Designing a minibinder against ribonuclease VapC

How do you hold on to a surface that mixes oily side chains with positive charge? On the ribonuclease VapC from an Acidobacteriota bacterium, our site sets aromatic and aliphatic residues among arginines, a glutamate and open loops. A binder must cover the greasy parts while finding partners for the polar groups it buries. Every structure and outcome here is computed; none is measured.

Here is the target: MPHSTTEAAGVRYIESSALVAALLESDSDALKSLRTRGWKVTSALTIAETARAILRARATARLAADDERAAVRALRRFELRCYVVDVTDAVLARVRRPFPVEPIRTLDAVHLATTELLGEPPSLVVMVTRDTRVRENAEALGYAVE

And our starting binder, 72 residues long: MGFFSENAESVAKLEEVEEEVNAIPGLSPEEKLRLFRERAEKVIDSGEPFEYRGDIDPETGELFLRPRPRER

Here is the predicted structure of the unmutated complex.
Amino acid sequence: MPHSTTEAAGVRYIESSALVAALLESDSDALKSLRTRGWKVTSALTIAETARAILRARATARLAADDERAAVRALRRFELRCYVVDVTDAVLARVRRPFPVEPIRTLDAVHLATTELLGEPPSLVVMVTRDTRVRENAEALGYAVE
Amino acid sequence: MGFFSENAESVAKLEEVEEEVNAIPGLSPEEKLRLFRERAEKVIDSGEPFEYRGDIDPETGELFLRPRPRER
């Protein structure tokens, strides 16, 4: 059965905690969210954060060498398939102002700012995240969350 | 209205082409890319403000679409 529908695909912003969960933590629901149809968007920060998470997991013996290599390949495949947005001066300027639910970490604010500055109607945006503060702010900004 | 919402219909048409090409058995990666380009040109206007070249997953051989804004 074709799942090719006339429904327009939305924007799916993949936040670092969800990518880490999918690649390093055997989170099958996060993997499913990464594979769901839609225009995949993330920040360049996400790629860096996930690469650092892989390095930390290996250095602390949470991850065997074979599993590290698999995670690196998976990150590379994700980056190839995703629209990766730079951390611009505009993003950093937005980070300096409050979000609806404070406090949040600076890195969380980068993800929210990047999403907001895409300029898309919130009804077309899903934020995919495992972070409670990112979820609460995404909901307050009008985004669906997975 | 942002870049993605402005181009959603065009991207959906390209996704249909992606599915069609991947459904054809026996195509090499090169053949998939060539057929994708040929069919994509028929369903969207030239001069779109985004890049839509297909790419090949090196582990599975599947064609996948990578629409991105054109560089300024």

The binder's first helix lies against target Trp39, with binder Phe4 also reaching target Val11, Val41, Tyr83 and Glu120. Its strands and their connecting loop meet target Arg73, Arg77, Leu80 and Arg81. We compare each mutant with the parent, the best design so far.

It would seem that A12F+E41S leaves predicted affinity higher. Binder Ala12 had no lasting contact, whereas Phe12 rests against target Arg37 and Gly38, and the pose shifts. Position 41 stays off the interface. The ring plausibly adds buried surface, though this pair cannot apportion credit. Both substitutions carry forward.

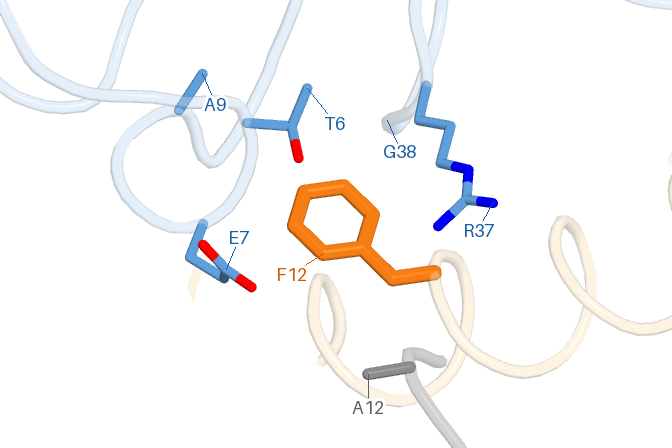
A12F beside target Arg37 and Gly38, with the old side chain gray, the new one orange and target residues blue. Only one of the repeated predictions is pictured each time, with dashes for its possible hydrogen bonds; the discussion ignores those that don't recur across predictions.

The binder bearing F4Y+N7D is predicted to engage the target far less tightly than the parent. No reliable pose emerges. Binder Phe4 sat among largely nonpolar side chains, and Asn7 touched target Trp39. Burying a hydroxyl or placing a charge beside the indole could each be costly.

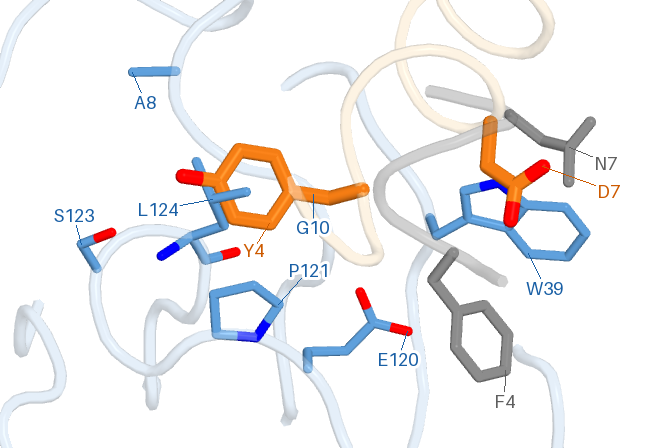
F4Y+N7D laid onto the parent's pose, near target Trp39, Glu120 and Leu124.

Now we make F3T+E6T, and the computed outcome is a steep decline. The complex has no dependable arrangement. Binder Phe3 leaned on target Trp39, while Glu6 had no steady partner. I suspect the missing ring, although threonines are also poor helix formers.

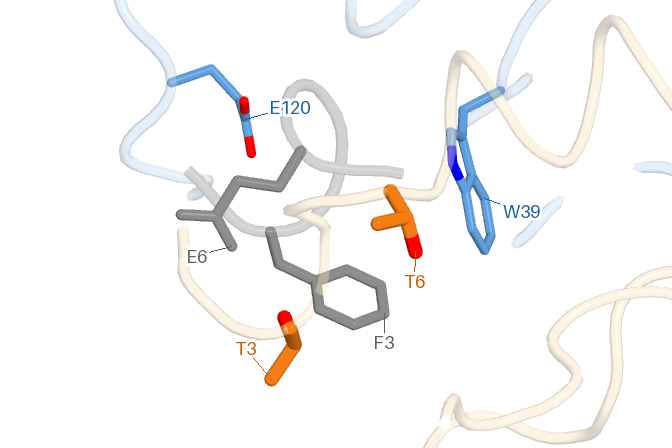
F3T+E6T laid onto the parent's pose, with target Trp39 and Glu120.

In the modelled complex, F4L is a strongly affinity-reducing substitution. The binder finds no convincing pose. Leucine is still hydrophobic, so the patch formed by target Val11, Trp39, Val41 and Tyr83 apparently wants the size and flat shape of a phenyl ring.

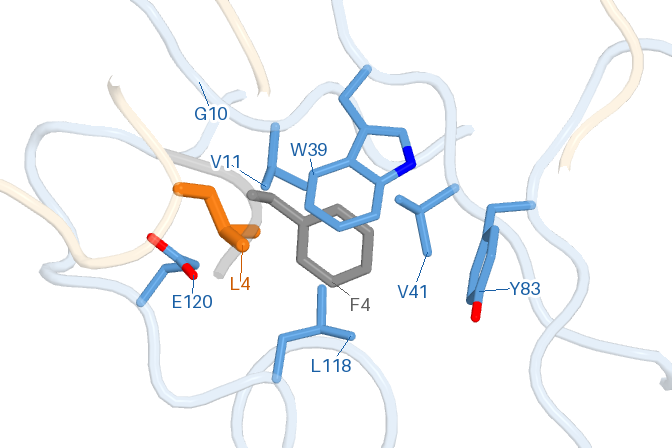
F4L among target Val11, Trp39, Val41, Tyr83 and Glu120.

The P67Y mutant looks, in prediction, neither better nor worse than the parent. Like the proline, binder Tyr67 touches target Trp39, and it adds a hydrogen bond to the target's Gly38 backbone. Binder Glu16 loses its salt bridge to target Arg37, perhaps cancelling the gain. We keep the parent.

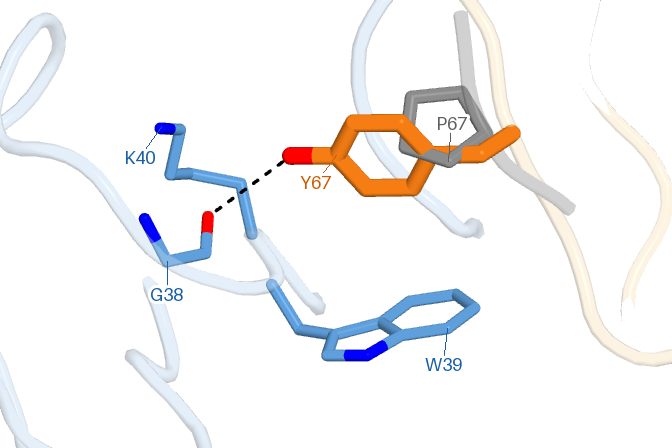
P67Y beside target Gly38, Trp39 and Lys40.

If I had to sum up the prediction for S5F, it'd be much worse. No trustworthy pose remains. Binder Ser5 hydrogen-bonded to target Glu120 through both backbone and side chain, and touched target Leu124. Phenylalanine lacks the hydroxyl and probably crowds this spot.

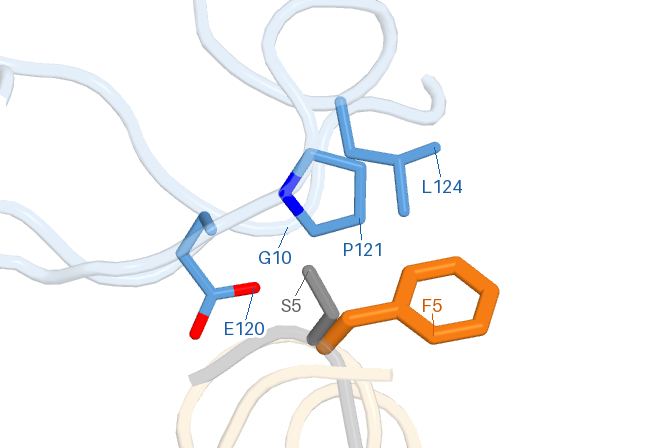
S5F near target Glu120, Pro121 and Leu124.

E15N, it would seem, leaves predicted affinity far higher. Binder Asn15 keeps the glutamate's contact with target Arg37 and hydrogen bond to the target's Gly38 backbone, but gives up a salt bridge to target Lys40. Elsewhere, binder Glu62 gains a bridge to target Arg35, and binder Glu16 loses its bridge to Arg37. A neutral amide may suit a backbone partner better, but the contacts hardly explain so large a gain. This becomes the parent.

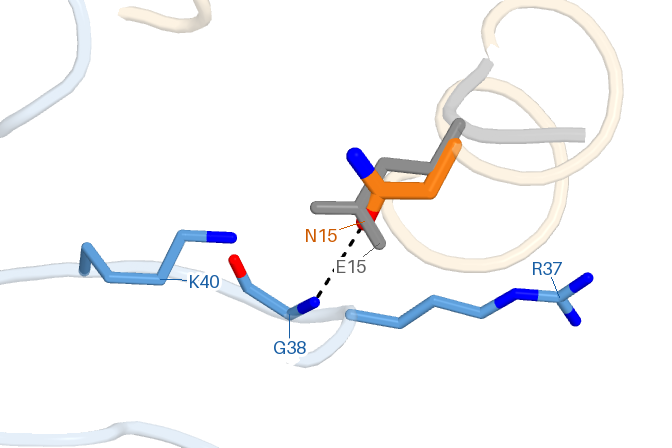
E15N with target Arg37, Gly38 and Lys40.

With F12A, the binder is expected to hold the target much less tightly. Alanine only grazes target Glu7 and Ala8, abandoning Arg37 and Gly38, and binder Phe4 loses a backbone hydrogen bond to target Trp39. This lone reversal suggests that the ring mattered in our first mutant.

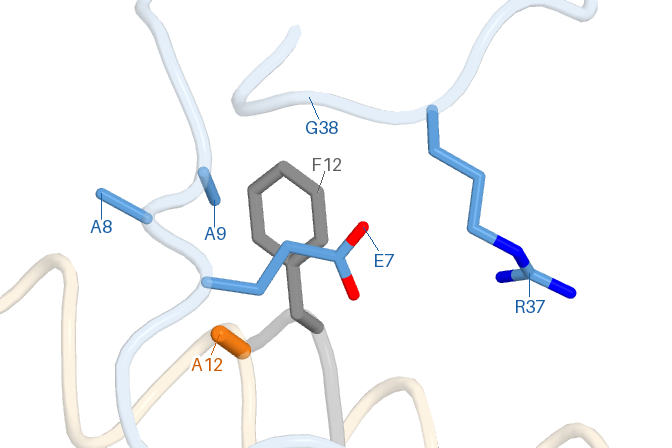
F12A with target Glu7, Ala8, Arg37 and Gly38.

We change the binder by K42E+E59D+P67V, and predicted binding falls sharply. The shorter Asp59 pairs with target Arg77 instead of Arg73, Val67 only skims target Trp39 and Tyr83, and position 42 remains out of contact. The pose shifts, and binder Phe4 leaves target Val41. We cannot blame any single substitution.

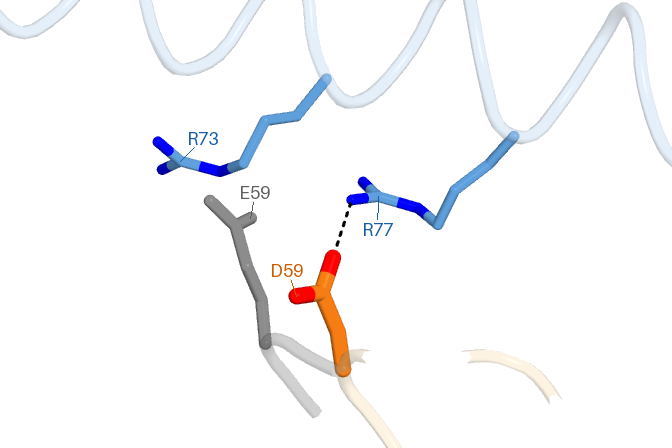
E59D with target Arg73 and Arg77.

For the computed complex, F64V lowers affinity greatly. Binder Val64 still meets target Leu80 and Arg81, as the phenylalanine did, but binder Val11 and Phe12 lose touch with target Gly38. Perhaps the smaller side chain covers too little surface and lets the helix slip.

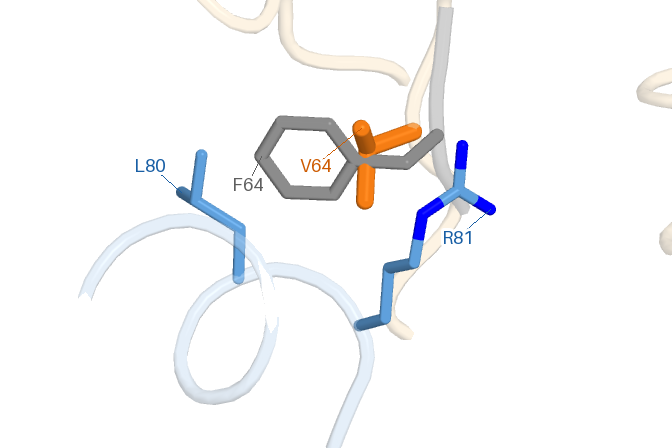
F64V with target Leu80 and Arg81, the old binder laid onto the new pose.

The G2S+D45S+P67V mutant looks like a better binder than the parent in the model. Binder Ser2 settles against target Pro121, which glycine only brushed. Val67 keeps the contact with target Trp39, and position 45 has no steady partner. Binder Phe4 also reaches target Leu118, and binder Arg68 meets target Tyr83. The credit cannot be divided, but valine at 67 is evidently tolerable here. All three carry forward.

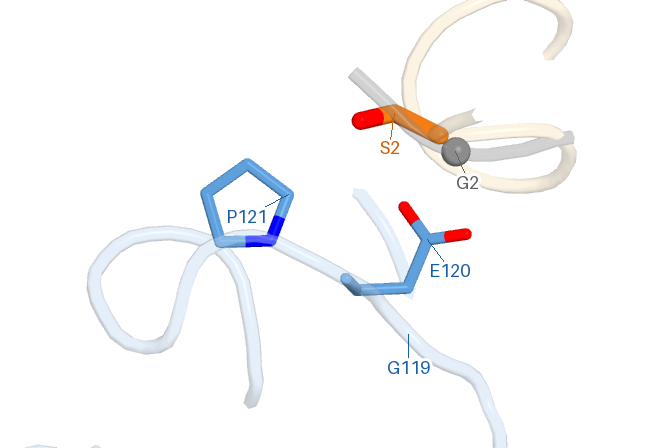
G2S beside target Gly119, Glu120 and Pro121.

My summary of the prediction for N7I would be far worse. Binder Ile7 presses on target Trp39, which asparagine scarcely reached in this parent. Yet binder Phe4 loses target Val41, Tyr83 and its backbone hydrogen bond to Trp39. The new contact seems to come at the cost of unseating a more valuable one.

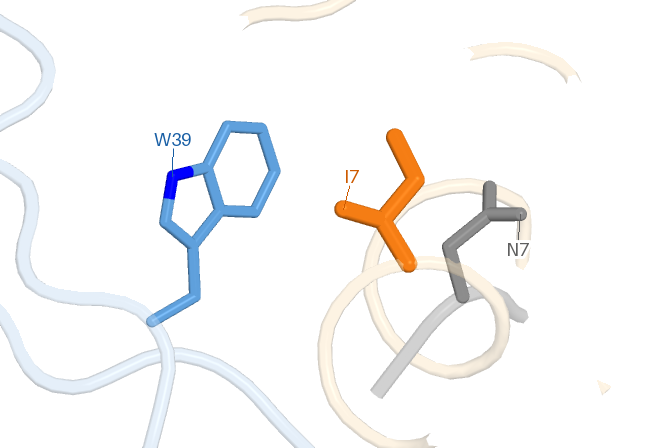
N7I next to target Trp39.

It appears that S5N+V11T+F64W leaves predicted affinity much lower. There is no credible pose to inspect. In the parent, binder Ser5 bonded to target Glu120, binder Val11 covered target Gly38 and Trp39, and binder Phe64 lay on target Leu80 and Arg81. Added bulk or added polarity could be responsible.

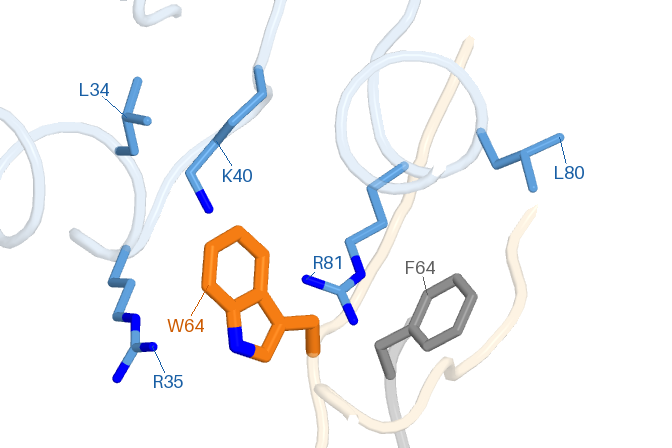
F64W near target Arg35, Leu80 and Arg81.

The binder carrying F12K+R66A is modelled as gripping far more weakly than the parent. Lys12 trades the ring's contacts with target Glu7, Arg37 and Gly38 for hydrogen bonds to the backbone of target Thr6, Glu7 and Ala9. Ala66 largely withdraws from target Leu80. The new bonds apparently cannot repay the lost packing, though either substitution may contribute.

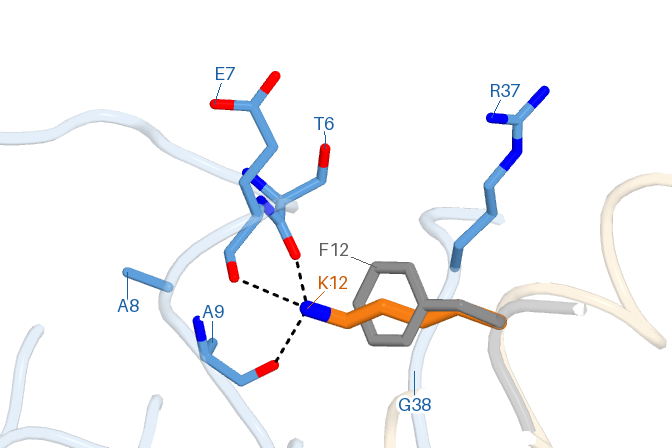
F12K with target Thr6, Glu7, Ala9, Arg37 and Gly38.

We introduce S5Q+E16Q, and the predicted result is a large decline. No pose can be trusted. Binder Glu16, salt-bridged to target Arg37 again in this parent, loses its charge, and binder Ser5 gives way to a longer amide beside target Glu120. Every replacement of Ser5 has accompanied a steep loss, although only phenylalanine was tested alone.

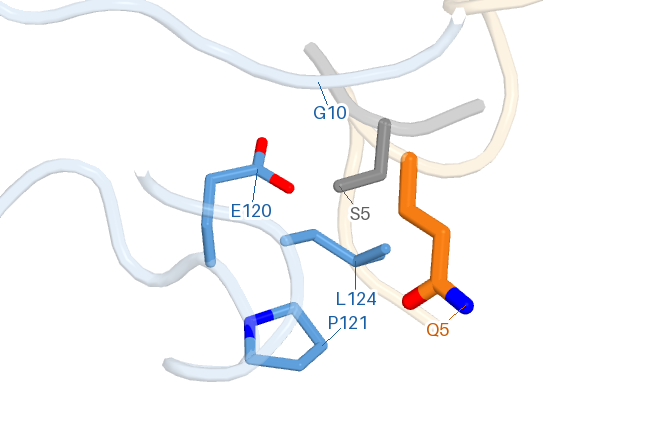
S5Q near target Glu120, Pro121 and Leu124.

In the predicted complex, F3H+R68I is strongly affinity-reducing. Binder His3 keeps neither the contact with target Trp39 nor the backbone hydrogen bond to target Glu120, and Ile68 lets go of target Tyr83. Binder Val11 and Phe12 also leave target Gly38. Either substitution might have loosened the fit.

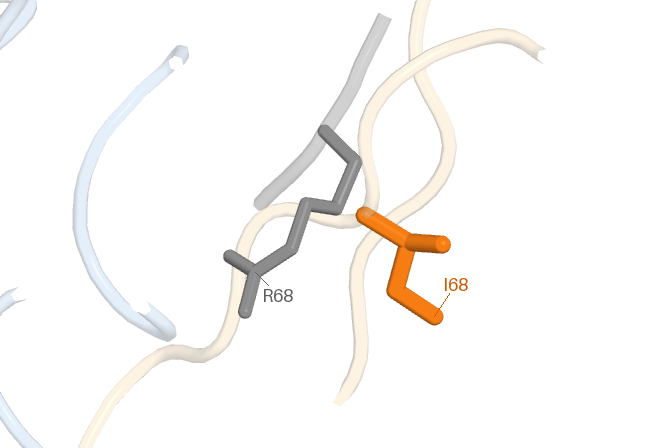
R68I, with the old binder laid onto the new pose and no target residue near enough to draw.

Our best design therefore combines G2S+A12F+E15N+E41S+D45S+P67V, and it is predicted to bind far better than the start, with a confidently modelled interface.

Its sequence is: MSFFSENAESVFKLNEVEEEVNAIPGLSPEEKLRLFRERASKVISSGEPFEYRGDIDPETGELFLRVRPRER

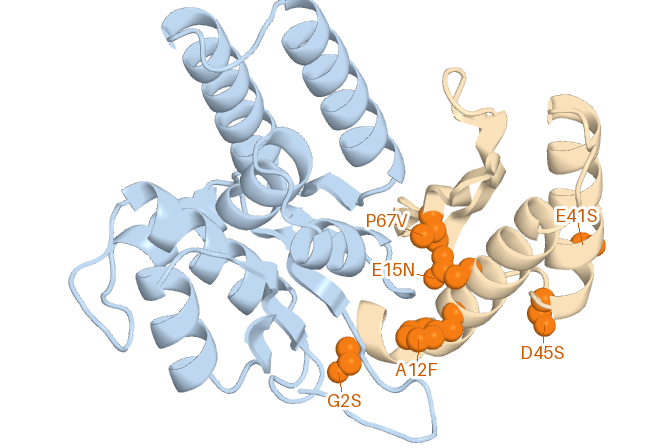
The final complex, with the target pale blue, the binder pale orange and side chains that differ from the start as orange spheres.

So what does this target want? The predictions favor a first helix anchored around target Trp39, with phenylalanine at binder position 4 and probably at 3. They favor a small hydroxyl at binder position 5 for target Glu120, and an aromatic ring at 12 and a neutral amide at 15 for target Arg37 and Gly38. On the strands, they favor phenylalanine at binder position 64 over target Leu80 and Arg81, while 67 accepts proline, tyrosine or valine. Binder acids at 16, 19, 57, 59 and 62 meet the target's arginines, though none was tested alone.

The predictions argue against shrinking the rings at binder positions 4, 12 and 64, enlarging Ser5, or putting a branched hydrophobe at 7. Above all, they discourage buying a new contact by dislodging binder Phe4.